# Mutating an antibody Fv against a DUF4287 protein

The antibody covered a mostly helical surface of its target, a DUF4287 domain-containing protein from unclassified Candidatus Cloacimonadota. This surface mixed aliphatic, aromatic and polar side chains and included a short loop. All structures and binding effects described here were computed, not measured. Residues are numbered sequentially along each chain.

Target sequence: MAKNRIEKATESMIKNLQENTGKSMEEWITILNEQALLRTSDKVNFLKVQHSLGHGYAGLIVYQAKLASAGTEESPEELVTKQFIGKENLKPIYDKILEAVLKFGDDVEIAPRNSYVSLRRNVQFAMLTPATKIRFDIALKLKDVVPDEILEAMPNPGMCTHRISLKTEEDITDQVISWIKAAYERA

Starting design: VH: QVQLVQSGGGVVQPRRSLRLSCAASGFTFSSFDMHWVRQAPGKGLEWVAVIDMFFGSKYYADSVKGRFTVSRDNSKNTLYLQMNSLRAEDTSVYYCARVNLNLPGAPPNDEPLDTWGQGTLVTVSS VL: QPVLTQPPSASGSPGQRVTISCSGSSSNIGVFGVNWYQQLPGTAPKLLIYSNNNRASGVPDRFSGSKSGTSASLAISGLQSEDEAVYYCAAFDLISSNPIVFGGGTKLTVL

Structure prediction before any mutation:
């Protein structure tokens, strides 16, 4: 199932929901839907007041109930396909990077988003982006690593600190793979 | 690095308005609940408002309901506090802050403010 | 009457252990996690402790939190001059429905 930005940001909350609240997401959605409340604020308040949930978990449950009632999310395959429309020349770079990354360990998660593919372990360690029609970008989480000729520091670091830019499959060198593995090992 | 940089404070007369801004960087702004907290001179901290990440739902302390409006512009990574009908008791340093519910071991029932802006002084006097 | 009650001041000498209390009720500390914030003079508050007893990133292990019933405690061992600050407890409160209510703060003086 594809994960959007909100699902990614709340991934730990979703993972720990049953342990931390005593009920599964499905159970919470059932409890909420039984109330037949129309307004989002009433749903949040119901969970906070009647079930002693904090504001963050109450909001999460109402949001997830909305997704469940709205039908299907886009599949991971659909999200990847959309990113490469008009950029099909970059797909072989993506495929080769994925092949290498999946060999790092059985704990690698491939999480497509609307405009990039997140590579995750315990935390996100890389973002793969068909950035232009001719440039494929690999953003990496490598705090305190000195940049080199291929590993650029990002001007506004967020979760990822560095970027490698590739134009062709031949640009995927052992050094490129080693930098991605370094980010993986630190996750 | 995760950072909140504030602006927009100043000295204003009672019943006038001000808008405070809080610019975020170093994190995916749209994925976090954002709060305003204030501190009157020589006094303690007082929670003011929250805007959530899921629906943009807004909640306010009773002391500011109907006068203050919290908002966010995710395309600019900026949180705002519109303060109308200002009173002398609104004189405070105003802080923006981010709730992080993904901290290790965080239970569902607390609202840890893991990142704070530097604070903006608002003085309401005639 | 404040929702969360802290002593207005505390003091200790370098190297000593100091505890700061936070008294609440069954509508807040009794059911919800307690956060502690440190405010150094002239600065914004900083998260020290969340969810009763977890240290925020970069907080030395001489800071610890605990909760018993409707009361919470912040302990600072090996007291240092840089620990001189105001300390606030905070929790969610069902009665006010505020996602965060703060204690009145405790000014810690290092002698």
């Amino acid at each position: 199932m594809a994960k959007n930005r909100i699902e990614k940001a709340t991934e730990s909350m979703i993972k720990n929901l049953q342990e931390n609240t005593g009920k599964s997401m499905e159970e919470w959605i059932t409890i909420l839907n039984e109330q037949a409340l129309l307004r989002t604020s009433d749903k949040v308040n119901f969970l906070k007041v009647q079930h002693s949930l904090g504001h963050g978990y109450a909001g999460l449950i109402v949001y997830q109930a909305k997704l469940a009632s709205a039908g299907t999310e886009e599949s991971p395959e659909e999200l990847v396909t959309k990113q490469f429309i008009g950029k099909e020349n970059l797909k072989p770079i993506y495929d080769k990077i994925l092949e290498a990354v999946l060999k790092f360990g059985d704990d690698v998660e491939i999480a497509p988003r609307n405009s990039y593919v997140s590579l995750r372990r315990n935390v996100q360690f890389a973002m793969l982006t068909p950035a232009t029609k001719i440039r494929f970008d690999i953003a990496l989480k490598l705090k305190d690593v000195v940049p080199d000729e291929i590993l650029e520091a990002m001007p506004n670091p967020g979760m990822c600190t560095h970027r490698i830019s590739l134009k062709t499959e031949e640009d995927i060198t052992d050094q490129v793979i080693s930098w991605i593995k370094a980010a993986y090992e630190r996750a | 690095q995760v950072q909140l940089v504030q602006s927009g404070g100043g000295v204003v007369q009672p019943r006038r308005s001000l808008r405070l801004s809080c610019a975020a960087s170093g994190f995916t702004f749209s994925s976090f609940d954002m709060h305003w907290v204030r501190q009157a001179p020589g006094k303690g901290l007082e929670w003011v408002a929250v805007i959530d990440m899921f629906f943009g739902s807004k909640y306010y302390a009773d002391s500011v309901k109907g006068r203050f409006t919290v908002s966010r512009d995710n395309s600019k990574n900026t949180l705002y506090l519109q303060m109308n009908s200002l009173r002398a008791e609104d004189t405070s340093v105003y802080y923006c802050a981010r709730v992080n519910l993904n901290l290790p071991g965080a239970p569902p029932n607390d609202e840890p403010l893991d990142t704070w802006g530097q604070g903006t002084l608002v003085t309401v006097s005639s | 009457q404040p929702v969360l009650t802290q002593p207005p001041s505390a003091s200790g000498s370098p190297g000593q252990r100091v505890t700061i209390s936070c008294s609440g009720s069954s509508s807040n500390i009794g059911v919800f996690g307690v956060n502690w914030y440190q405010q150094l003079p002239g600065t914004a508050p900083k998260l020290l402790i969340y969810s009763n007893n977890n240290r925020a990133s970069g907080v030395p292990d001489r800071f610890s939190g605990s909760k018993s019933g409707t009361s919470a405690s912040l302990a600072i061992s090996g007291l240092q001059s840089e620990d001189e600050a105001v300390y606030y407890c905070a929790a969610f409160d069902l009665i006010s429905s505020n996602p965060i209510v703060f204690g009145g703060g405790t000014k810690l003086t290092v002698l």

## 1. Light-chain Leu94 to Val

Leu94, in CDR-L3, only grazed target Lys48. Placed in the starting design, Val seemed inconsequential for predicted binding and was not kept. It rested against target Val49, while light-chain Val31 gained contact with target Ser52. Either aliphatic side chain apparently suited this spot.

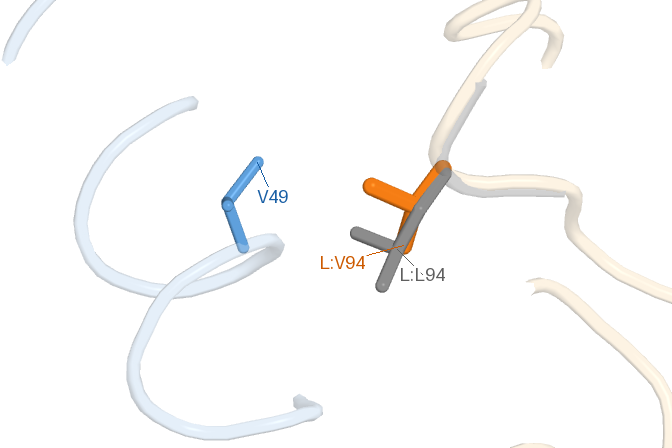
Light-chain Leu94 to Val beside target Val49, with the old side chain gray (overlaid on the new pose), the new one orange and the target blue. Throughout, dashed lines are the polar contacts of just the one model drawn; the text counts only contacts that most of the models share.

## 2. Heavy-chain Pro108 to Val

Pro108, in CDR-H3, lay against target Asn20, Thr21 and Tyr57. Introduced into the starting design, Val produced a predicted gain in binding and was carried forward. It preserved those contacts and formed a backbone-to-backbone hydrogen bond with target Gly54. Heavy-chain Asn102 also bonded to the backbone of target Met13. Unlike proline, valine has an amide hydrogen to donate, which may explain the gain.

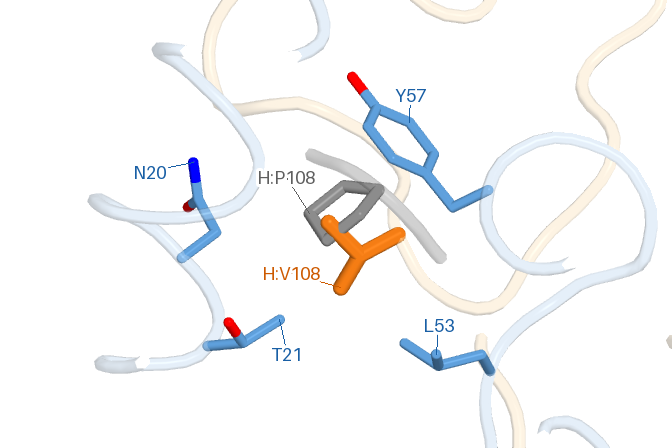
Heavy-chain Pro108 to Val among target Asn20, Thr21, Leu53 and Tyr57.

## 3. Light-chain Pro99 to Ile

Pro99, in CDR-L3, had no persistent contact with the target. The predicted effect of Ile on binding was strongly detrimental, and it was dropped. The variant could not be placed reliably on the target, so contacts offered no explanation. A branched side chain may have disturbed the loop in this background.

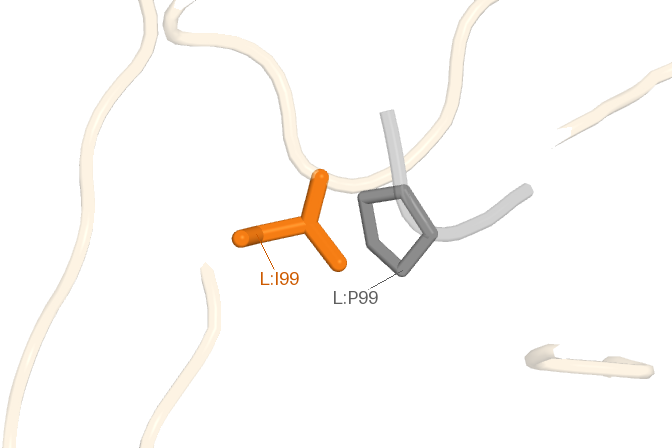
Light-chain Pro99 to Ile, with no target residue near enough to draw.

## 4. Heavy-chain Pro107 to Lys

Pro107, in CDR-H3, brushed target Tyr57. With Lys in place, the modelled antibody plausibly bound better, and the variant became the best design so far.

Lys107 only skimmed target Asn16, Asn20 and Tyr57, but its neighbors shifted. Heavy-chain Ala106 traded packing on target Asn16 for a backbone hydrogen bond, and Val108 left target Thr21 for Leu17 and Leu53. Heavy-chain Asn102 lost its bond to target Met13. Removing the proline probably let the loop settle Val108 against more hydrophobic partners.

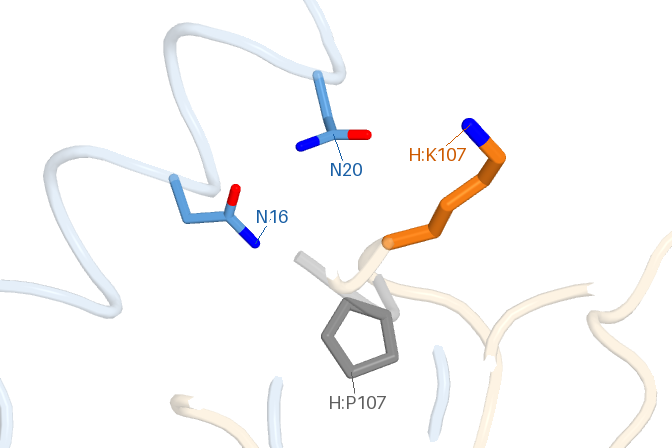
Heavy-chain Pro107 to Lys near target Asn16 and Asn20.

## 5. Heavy-chain Gly56 to Asp

Gly56, in CDR-H2, made no lasting target contact. With Asp there, the best design so far was predicted to be outperformed, so the mutation was retained. Asp56 also stayed clear of the target, but heavy-chain Asp52 gained a hydrogen bond to target His55. The benefit may have been indirect, through the shape of the loop.

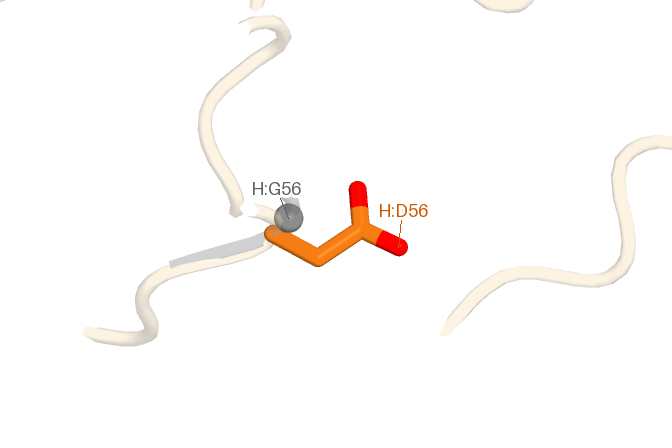
Heavy-chain Gly56 to Asp, with no target residue within drawing range.

## 6. Light-chain Asp93 to Glu

Asp93, in CDR-L3, did not consistently reach the target. Per the model, binding with Glu moved neither up nor down, and Asp was kept. The longer acid found no partner either. Heavy-chain Ala106 gained a backbone hydrogen bond to target Asn20, while heavy-chain Asn102 lost one to target Ser12, changes that may have offset each other.

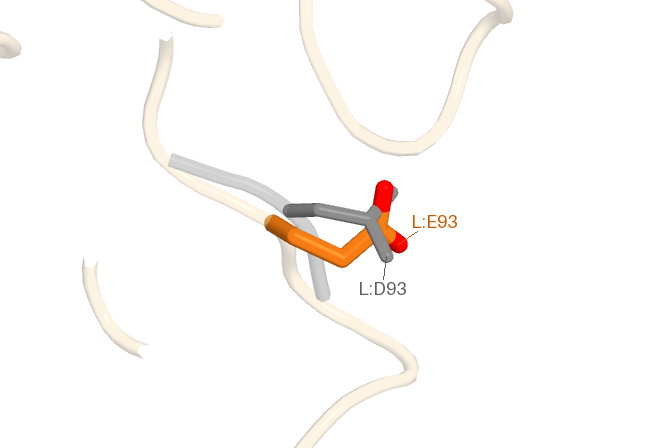
Light-chain Asp93 to Glu, with the old binder overlaid on the new pose and no target residue close enough to show.

## 7. Light-chain Phe32 to Leu

Phe32, in CDR-L1, rested on target Ser52. Leu appeared to make little difference to predicted binding and was not adopted. It maintained that contact, although light-chain Leu94 lost its packing against target Val49. An aromatic ring was apparently unnecessary for covering the small serine.

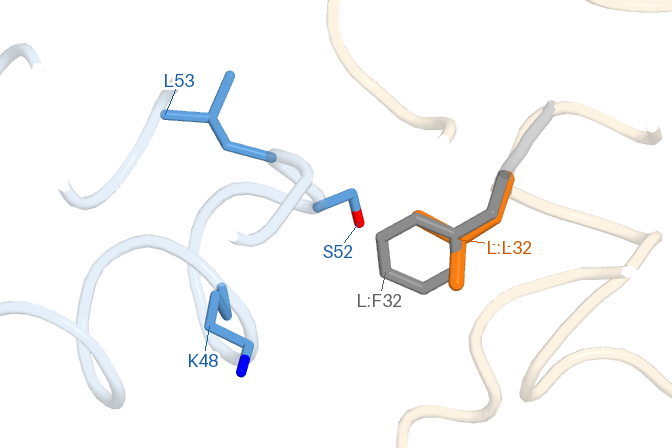
Light-chain Phe32 to Leu near target Lys48, Ser52 and Leu53.

## 8. Heavy-chain Phe54 to Val, Leu101 to Tyr and Asn102 to Tyr

Phe54, in CDR-H2, spanned target Ile6, Thr10, Gly59, Leu60 and Tyr63. In CDR-H3, Leu101 lay against target Met13 and Gly56, and Asn102 hydrogen-bonded to target Ser12. Introduced together, the mutations produced a predicted loss in binding and were discarded.

Val54 reached only target Tyr63. Tyr101 kept the leucine's contacts, added target Tyr57 and bonded to the backbone of target Gly56, a bond that heavy-chain Glu111 lost. Tyr102 gave up target Ser12 and packed against Met13, as did heavy-chain Met53. Uncovering the patch beneath Phe54 was a plausible cause, but no mutation was tested separately.

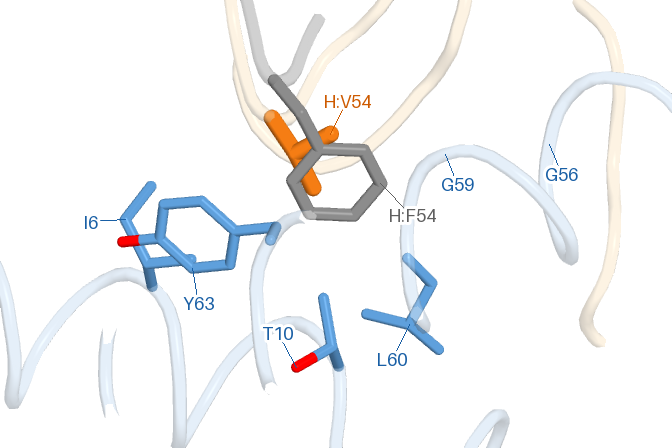
Heavy-chain Phe54 to Val amid target Ile6, Thr10, Gly59, Leu60 and Tyr63.

## 9. Heavy-chain Phe55 to Tyr

Phe55, in CDR-H2, sat against target Thr40, Val62 and Tyr63. The computed effect of Tyr on binding was detrimental, so Phe remained. Tyr55 touched target Tyr63 and Lys66 but left Thr40 and Val62. Light-chain Pro99 met target His55, while heavy-chain Asp52 and Asn102 lost their hydrogen bonds to target His55 and Ser12, respectively. The added hydroxyl may have fitted poorly in this largely nonpolar site.

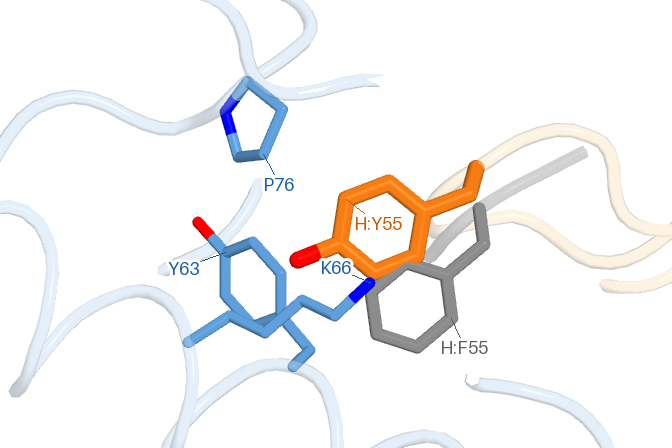
Heavy-chain Phe55 to Tyr near target Tyr63, Lys66 and Pro76, with the old binder overlaid on the new pose.

## 10. Light-chain Phe92 to Gly

Phe92, in CDR-L3, leaned on target Lys48. With Gly in place, the modelled antibody plausibly bound about as well, and the best design so far stood. Gly92 made no stable contact, and light-chain Phe32 left target Ser52. However, light-chain Ser97 formed a backbone hydrogen bond to target Lys48, and light-chain Pro99 reached target His55, perhaps compensating for the missing ring.

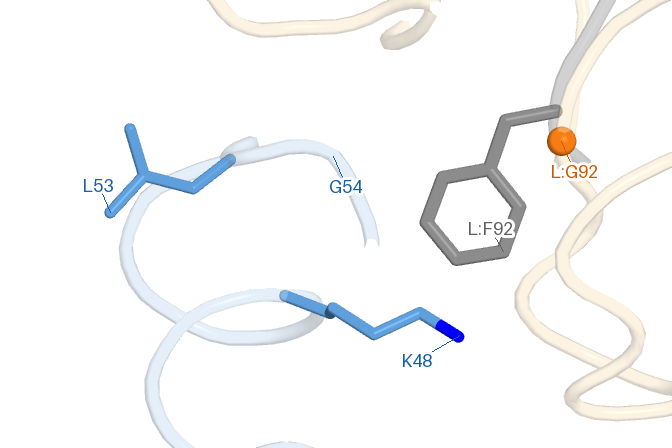
Light-chain Phe92 to Gly near target Lys48, Leu53 and Gly54.

## 11. Heavy-chain Phe55 to Arg and Ala106 to Asp, with light-chain Val31 to Leu

Phe55 covered target Thr40, Val62 and Tyr63, the backbone of Ala106 bonded to target Asn16, and Val31 grazed target Ser52. Against this variant, the best design so far was predicted to remain much the better binder, and it was kept. No dependable pose emerged. A charge at position 55 could have been costly, consistent with the Tyr result, but the other mutations may equally have contributed.

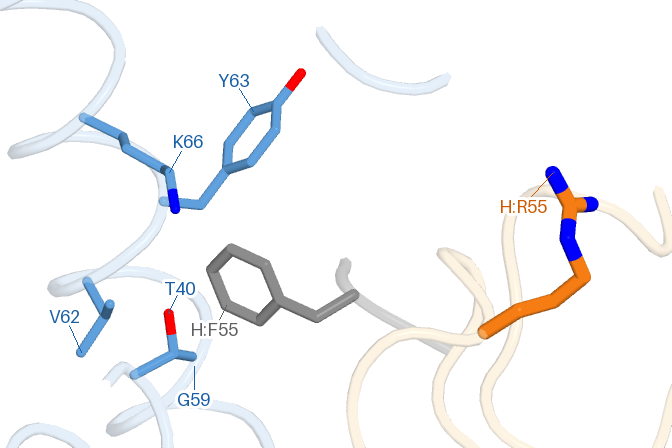
Heavy-chain Phe55 to Arg, overlaid on the earlier design's pose, near target Thr40, Val62, Tyr63 and Lys66.

## 12. Heavy-chain Phe32 to Tyr

Phe32, in CDR-H1, had no regular target contact. Per the model, binding with Tyr stayed about level, and the mutation was set aside. Tyr32 likewise remained off the interface, which probably explained why its hydroxyl mattered little.

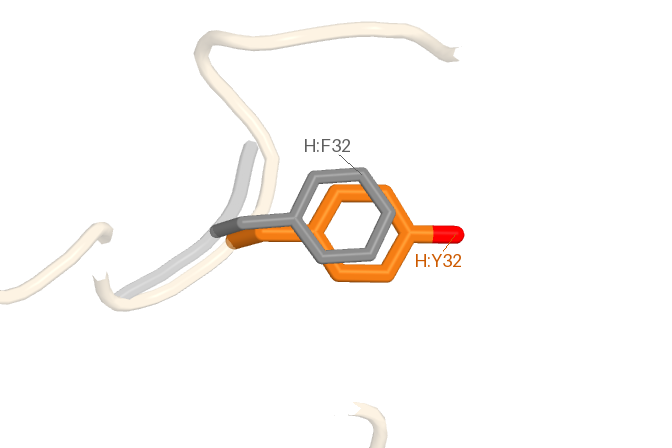
Heavy-chain Phe32 to Tyr, with no target residue near enough to appear.

## 13. Heavy-chain Phe32 to Tyr, with light-chain Phe92 to Gly and Pro99 to Ile

Of the original residues, only Phe92 consistently touched the target, at Lys48. Together, the mutations seemed favorable to predicted binding, and all were carried forward.

Ile99 packed against target His55, while Tyr32 and Gly92 made no lasting contacts. Light-chain Leu94 took over target Lys48, and light-chain Val31 replaced light-chain Phe32 on target Ser52. Heavy-chain Asp52 lost its bond to target His55.

Individually, Tyr32 and Gly92 had been neutral in the predictions, and Ile99 strongly unfavorable. Removing the Phe92 ring may have made room for Ile99 in the same loop. However, Ile99 had been tested before heavy-chain Lys107 and Asp56 were added, so the source of the gain remained unresolved.

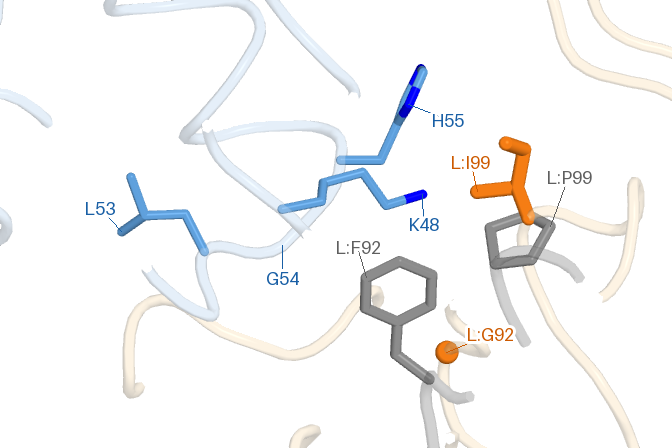
Light-chain Pro99 to Ile and Phe92 to Gly near target Lys48, Leu53, Gly54 and His55.

## 14. Heavy-chain Ser30 to Val

Ser30, in CDR-H1, lightly touched target Ile6. Introduced into the best design so far, Val produced no net change in predicted binding and was not retained. It packed against target Arg5 and Ile6, but this site may have been too peripheral to matter.

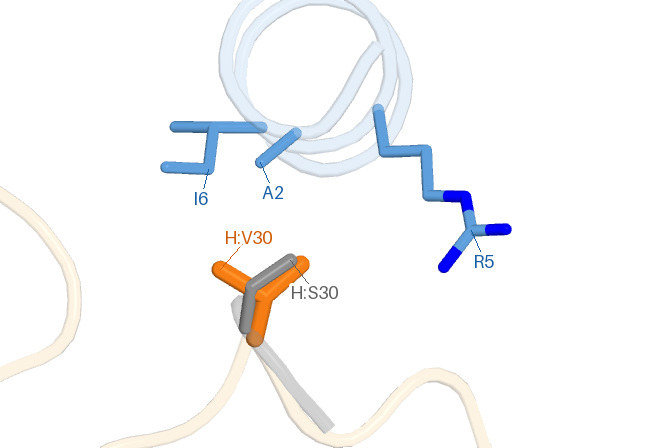
Heavy-chain Ser30 to Val near target Ala2, Arg5 and Ile6.

## The final design

Variant 13 was the best overall, with a confidently modelled interface and far better predicted binding than the starting design. It carried heavy-chain Tyr32, Asp56, Lys107 and Val108, and light-chain Gly92 and Ile99.

Final sequence: VH: QVQLVQSGGGVVQPRRSLRLSCAASGFTFSSYDMHWVRQAPGKGLEWVAVIDMFFDSKYYADSVKGRFTVSRDNSKNTLYLQMNSLRAEDTSVYYCARVNLNLPGAKVNDEPLDTWGQGTLVTVSS VL: QPVLTQPPSASGSPGQRVTISCSGSSSNIGVFGVNWYQQLPGTAPKLLIYSNNNRASGVPDRFSGSKSGTSASLAISGLQSEDEAVYYCAAGDLISSNIIVFGGGTKLTVL

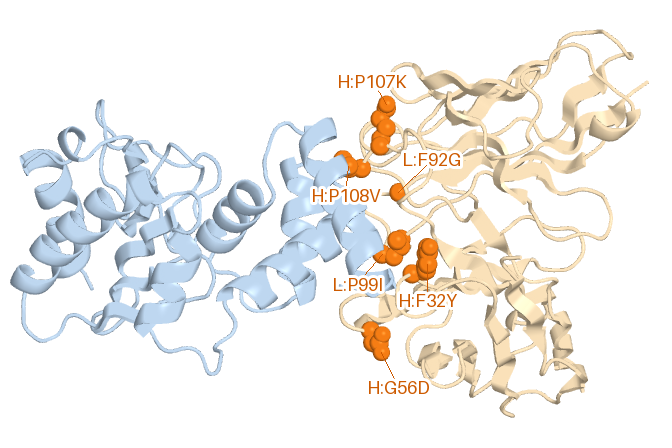
The final complex, with the target pale blue, the binder pale orange and side chains that differ from the start as orange spheres.

## What the predictions favored at this surface

The predictions favored keeping Phe at heavy-chain 54 and 55, covering target Gly59, Leu60, Tyr63, Thr40 and Val62. Even an added hydroxyl at 55 was unfavorable. Combinations containing Val54 or Arg55 also fared worse, although neither mutation was isolated.

In CDR-H3, they favored replacing the prolines at 107 and 108. Val108 offered a hydrophobic side chain to target Leu17, Leu53 and Tyr57 and a backbone bond to target Gly54. Heavy-chain Leu101 covered target Met13, Gly56 and Tyr57, while heavy-chain Glu111 bonded to the backbone of target His55 and Gly56. Heavy-chain Asp56 appeared to help indirectly.

Target His55 was packed by heavy-chain Tyr59 and Glu111 and by light-chain Ile99. That isoleucine was favored only alongside light-chain Gly92 and the retained heavy-chain mutations, so the predictions argued against introducing it alone. Conservative changes at light-chain 32, 93 and 94, and extra packing at heavy-chain 30, offered no predicted advantage.